Single-residue edits to a minibinder against a Halanaerobium DUF4911 domain-containing protein

The surface that the binder covers on this Halanaerobium DUF4911 domain-containing protein is mostly helical. It combines a patch of aromatic and aliphatic side chains with several polar ones, including a lysine and, in an adjoining loop, a glutamate.

Target sequence, which may be one domain of the protein: MENTLKLRYKVDPKQINYIDMIIKAYEGIGIVNVDHDKKGEIWIDVTRGTKKEVKAVMEDLGKQFTVELISEP

Starting binder, 90 residues: SRDKRYLLELGEFLKDLYKDSKNRKARALAKRMVRVAKKAMTADNKRLLRYATEFERLLERVDDRDNEDFRLLAPPGLPRIRRIKRRAAQ

All complexes described here are computed models, and the binding outcomes are predicted from them rather than measured. Each design makes one edit to the template, meaning the best binder so far. The first template is the starting binder, which meets the target with its first and fourth helices. Together they cover target Y18, M21, I22, A25 and Y26 and reach target K24, E27 and Q64.

The edit E9→F, in the binder's first helix, gives a poorer predicted binder. In the template, E9 forms a salt bridge with target K24. Phenylalanine has no charge to offer the lysine, which may account for the loss, although the variant cannot be placed reliably on the target.

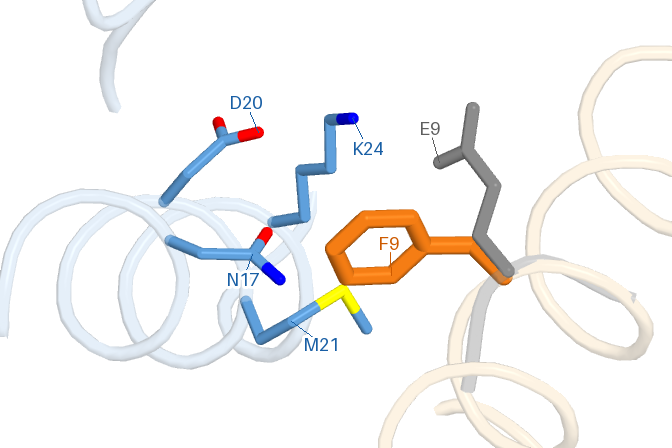
E9→F overlaid on the template's pose, with the old side chain in gray, the new one in orange and target N17, D20, M21 and K24 in blue. Each close-up shows one of several predicted models, with close polar atoms joined by dashes; the text counts only contacts that most of the models share.

With R80→E, in the fourth helix, the modelled interaction gets weaker. Binder R80 rests against target A25 and E27 and forms a salt bridge with the latter. The variant's position is uncertain, but reversing the charge would be expected to turn attraction to target E27 into repulsion.

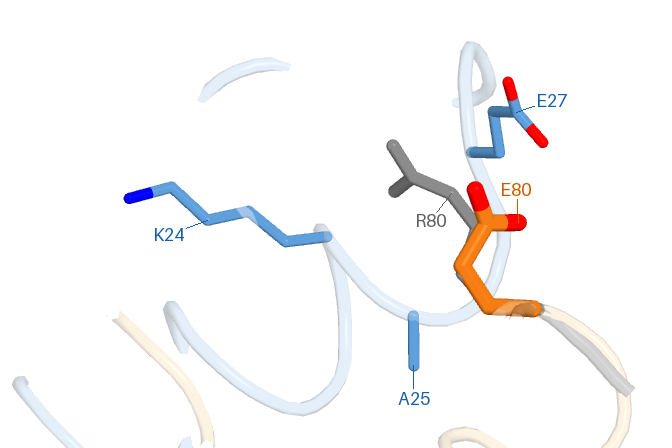
R80→E overlaid on the template's pose, with target K24, A25 and E27.

R80→T also makes a poorer predicted binder, and no dependable complex emerges. Threonine is neutral, so repulsion cannot be the whole explanation at this position. Its short side chain probably gives up both the salt bridge to target E27 and the arginine's reach across target A25.

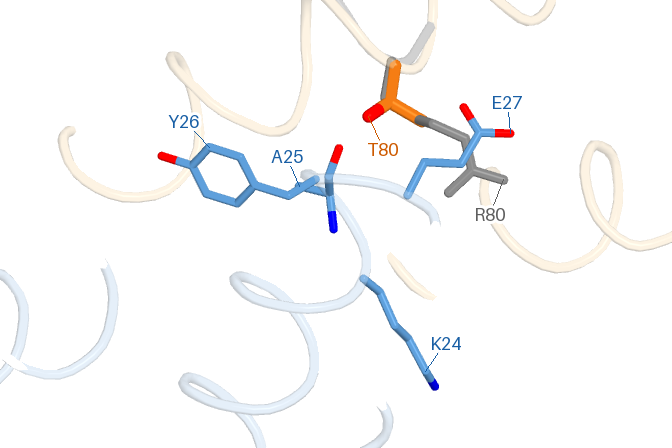
R80→T on the template's pose, beside target K24, A25, Y26 and E27.

Y6→Q, in the first helix, weakens the modelled interaction. The ring of binder Y6 lies against target K24 and A25. A flexible, polar glutamine is plausibly a worse cover for the alanine methyl group and the lysine's hydrocarbon stem, though its own contacts are unresolved.

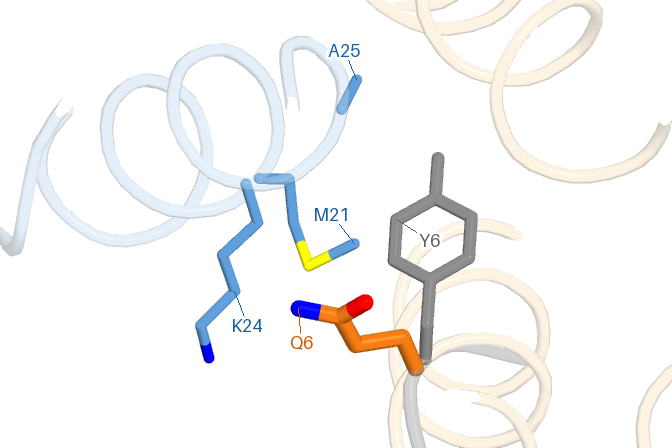
Y6→Q superimposed on the template's pose, with target M21, K24 and A25.

The design carrying P76→W is a poorer predicted binder. P76 sits in the binder's fourth helix, where its compact ring fits against target A25 and Y26. Tryptophan may be too bulky for so close an approach, but the model settles on no arrangement that could confirm this.

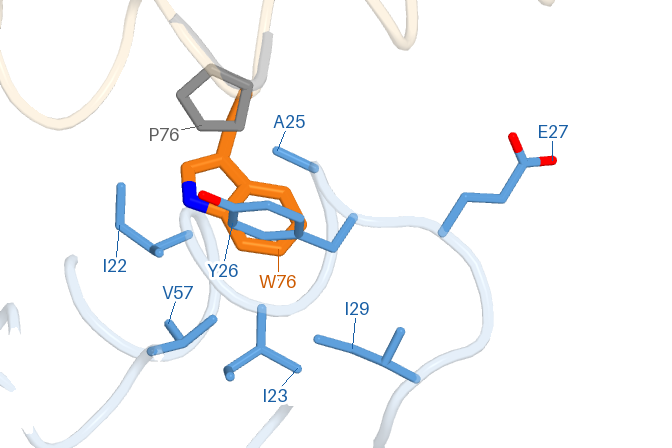
P76→W on the template's pose, among target residues including I22, A25, Y26 and E27.

When the edit is R80→K, the modelled interaction gets weaker. Lysine keeps the positive charge facing target E27, yet the variant has no well-defined binding mode. Charge alone therefore seems insufficient, and arginine's greater length and broad, hydrogen-bonding guanidinium group may matter too. The starting binder remains the template.

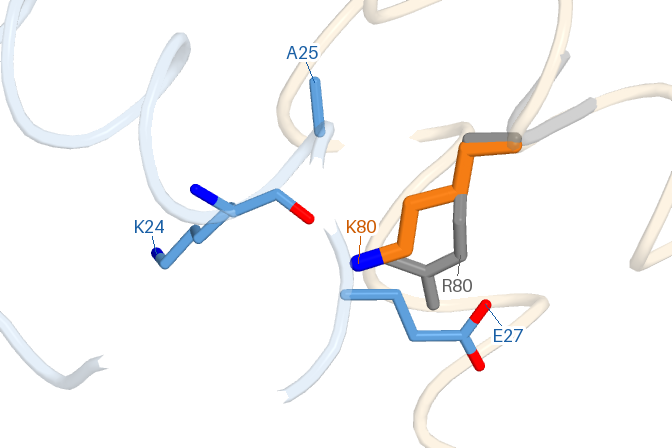
R80→K overlaid on the template's pose, near target K24, A25 and E27.

Y6→F yields a better predicted binder and becomes the template. Phenylalanine retains the tyrosine's contacts with target K24 and A25 and also meets target M21, suggesting that the ring suits this largely nonpolar spot better without its hydroxyl. The fourth helix's contacts change as well. Binder L72 loses its close contact with target Y18 and Q64, while binder R83 gives up a hydrogen bond to the backbone of target A25 and settles against target E27.

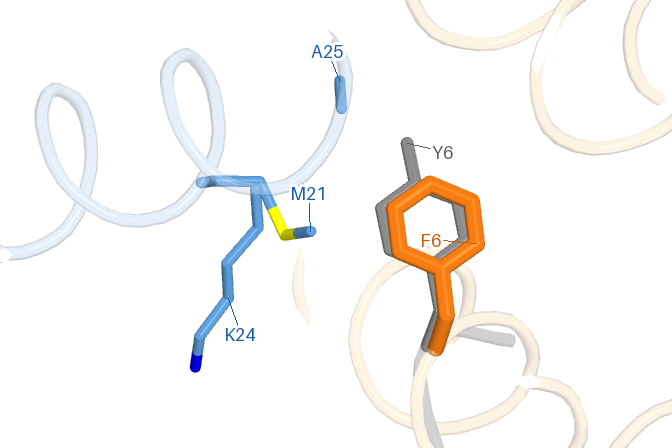
Y6→F beside target M21, K24 and A25.

After E9→Q, the modelled interaction is much weaker than that of the new template. Glutamine is close to glutamate in size and shape but cannot form the salt bridge with target K24. Although the variant's placement is unreliable, this result and that of E9→F both point to the negative charge as the useful feature.

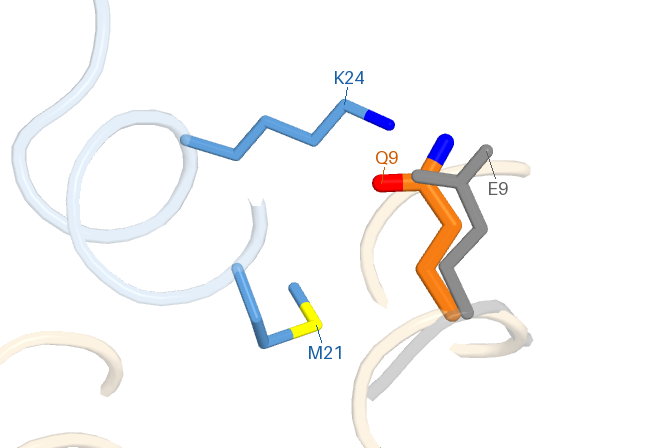
E9→Q laid over the template's pose, with target M21 and K24.

D69→K, in the fourth helix, produces a far better predicted binder and is carried forward alongside F6. The aspartate contacts target Y18 and hydrogen-bonds to it through the binder's backbone. Lysine stays against Y18, but its hydrogen bond goes to target Q15. A likely reading is that its long hydrocarbon stem can lie along the aromatic ring while the amino group reaches a polar partner. Length and charge change together here, so their effects cannot be separated.

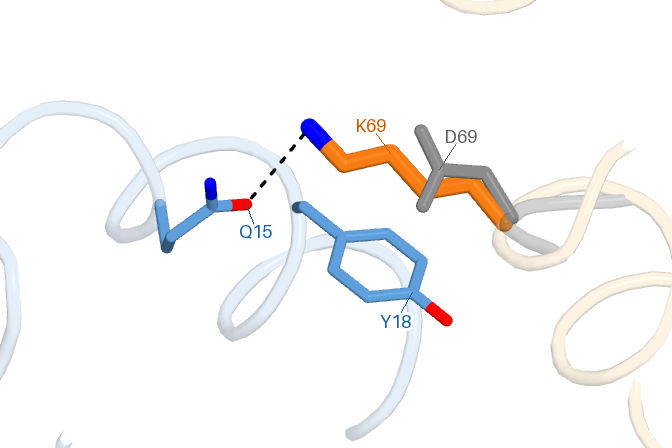
D69→K with target Q15 and Y18.

R65→S leaves the modelled interaction about the same, and the template is kept. Position 65 lies in a binder loop, where neither arginine nor serine makes a consistent contact with the target. That may be why a considerable change in size and charge has so little effect.

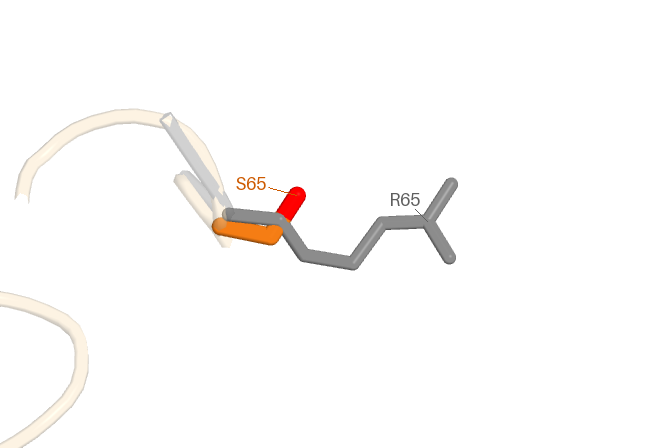
R65→S, with no target residue near enough to be drawn.

With L72→I, in the fourth helix, predicted binding is essentially unchanged, and the edit is not retained. In this template, leucine only grazes target Y18, I22, D60, L61 and Q64, and isoleucine does the same. Rearranging the branches of a loosely engaged nonpolar side chain appears to add nothing.

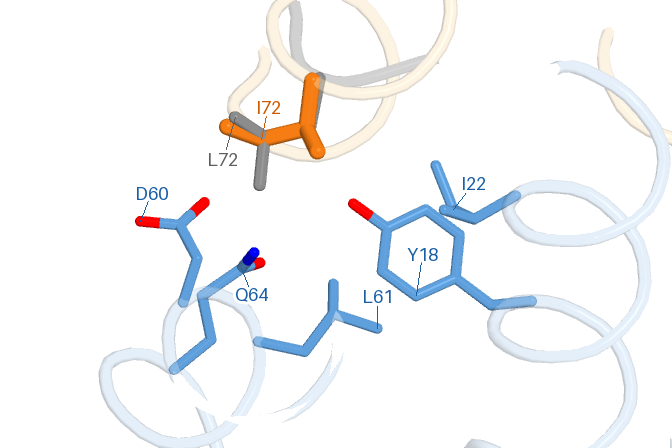
L72→I amid target Y18, I22, D60, L61 and Q64.

The same substitution one position along, L73→I, gives a far poorer predicted binder. Unlike its neighbor, binder L73 sits directly against the target, at M21 and I22. Isoleucine is similarly hydrophobic but branches closer to the backbone, which could spoil the fit or strain the helix. The variant's complex is too uncertain to distinguish these possibilities.

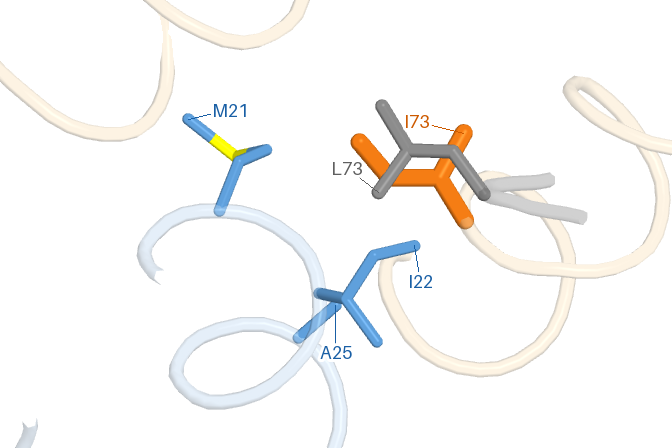
L73→I on the template's pose, with target M21, I22 and A25.

L72→T strengthens the modelled interaction and joins F6 and K69 in the template. Where leucine makes only glancing contact, threonine hydrogen-bonds to target Y18 and Q64 and rests against target I22. Isoleucine shares threonine's branching but brings no gain, so the hydroxyl, perhaps helped by the smaller size, is the likely source of the improvement. This part of the target offers polar partners that a purely hydrocarbon side chain cannot use.

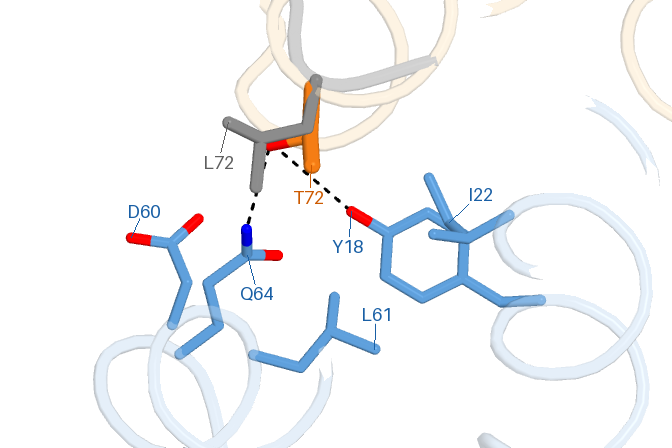
L72→T amid target Y18, I22, D60, L61 and Q64.

Made on this template, R80→K is a far poorer predicted binder. Arginine here forms a hydrogen bond to the backbone of target K24 as well as its salt bridge with target E27. Lysine still lies against target A25 and E27 but makes neither polar interaction, supporting the inference that the geometry of the guanidinium group matters. Elsewhere, binder T72 loses its hydrogen bond to target Y18. Binder D3 is no longer close to the like charge of target E27, but any relief from that appears too small to compensate.

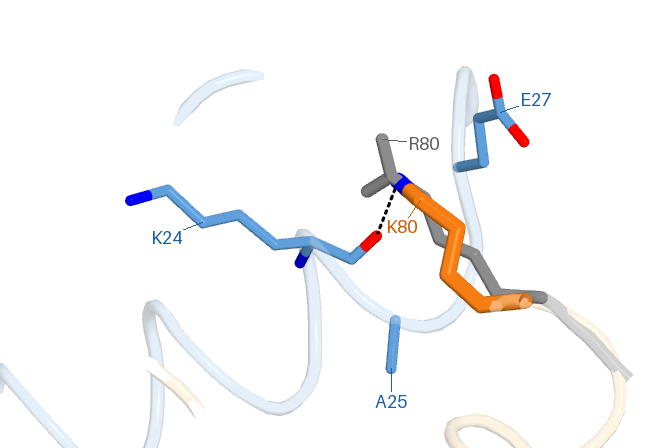
R80→K beside target K24, A25 and E27.

F13→D, in the first helix, makes the modelled interaction much weaker. Binder F13 covers target Y18 and M21, and the variant finds no convincing position on the target. Aspartate removes a broad nonpolar surface and would put a charge against a ring and a methionine, where shedding its surrounding water is probably costly.

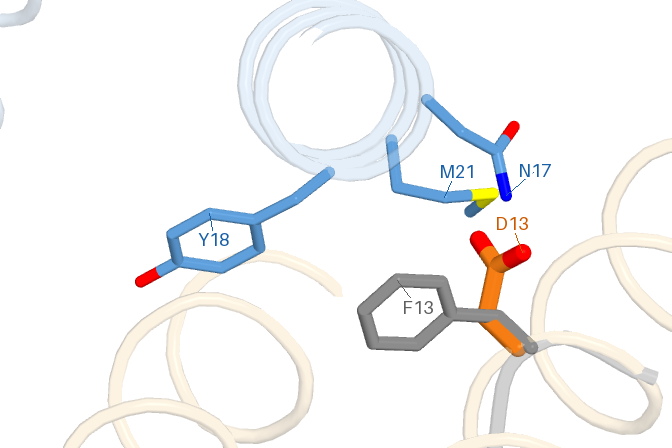
F13→D overlaid on the template's pose, with target N17, Y18 and M21.

F6→I results in a poorer predicted binder. Isoleucine keeps the contacts with target M21 and K24 but no longer reaches target A25. The hydrogen bonds from binder T72 to target Y18 and from binder R80 to the backbone of target K24 also disappear. Taken with the tyrosine and glutamine results, this suggests that position 6 benefits from both the shape of an aromatic ring and a nonpolar tip.

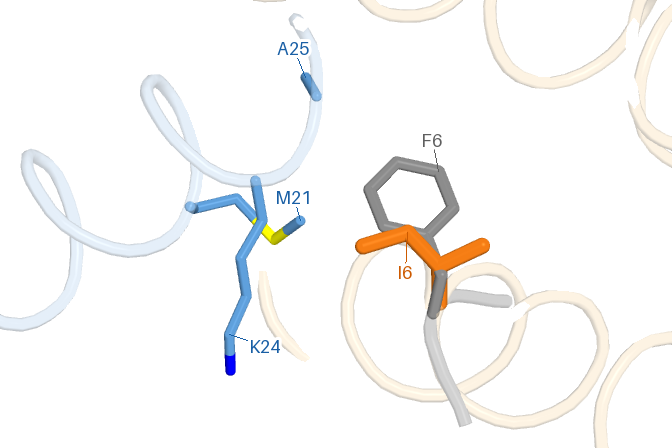
F6→I with target M21, K24 and A25.

The best design overall combines Y6→F, D69→K and L72→T. It is a far better predicted binder than the starting sequence, and its interface is modelled with confidence.

Final binder: SRDKRFLLELGEFLKDLYKDSKNRKARALAKRMVRVAKKAMTADNKRLLRYATEFERLLERVDDRDNEKFRTLAPPGLPRIRRIKRRAAQ

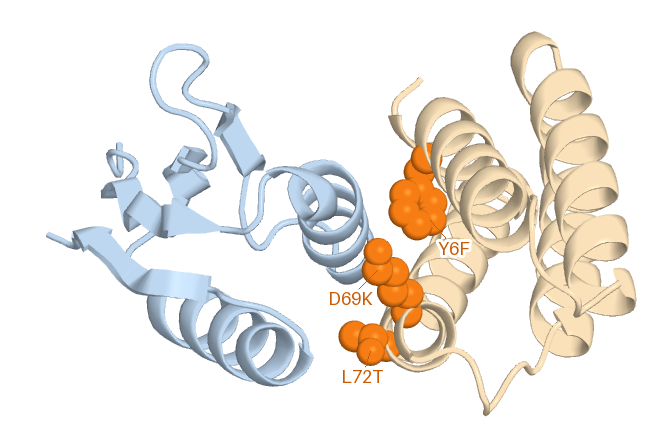
The whole final complex, with the target in pale blue, the binder in pale orange and the side chains changed by Y6→F, D69→K and L72→T as orange spheres.

Against this target, the predictions favor a closely fitted nonpolar center. On the binder's first helix, this means phenylalanine at position 6, over target M21, K24 and A25, and at position 13, over target Y18 and M21. On the fourth, it means leucine at 73 against target M21 and I22, and the compact proline at 76 against target A25 and Y26.

Around that center, they favor polar side chains matched to specific partners: a negatively charged glutamate at binder position 9 for target K24, a long lysine at 69 for target Q15 and Y18, a small hydroxyl-bearing threonine at 72 for target Y18 and Q64, and arginine at 80 for target E27 and the backbone of target K24. Binder L10, E68, R83 and R87 also contact the target in the final model, but no edit tests their importance. The changes to avoid, by these predictions, are removing the charge at binder position 9, replacing arginine at 80 even with lysine, giving up the ring at 6, putting an acid at 13, moving the branch point at 73 and adding a bulky ring at 76.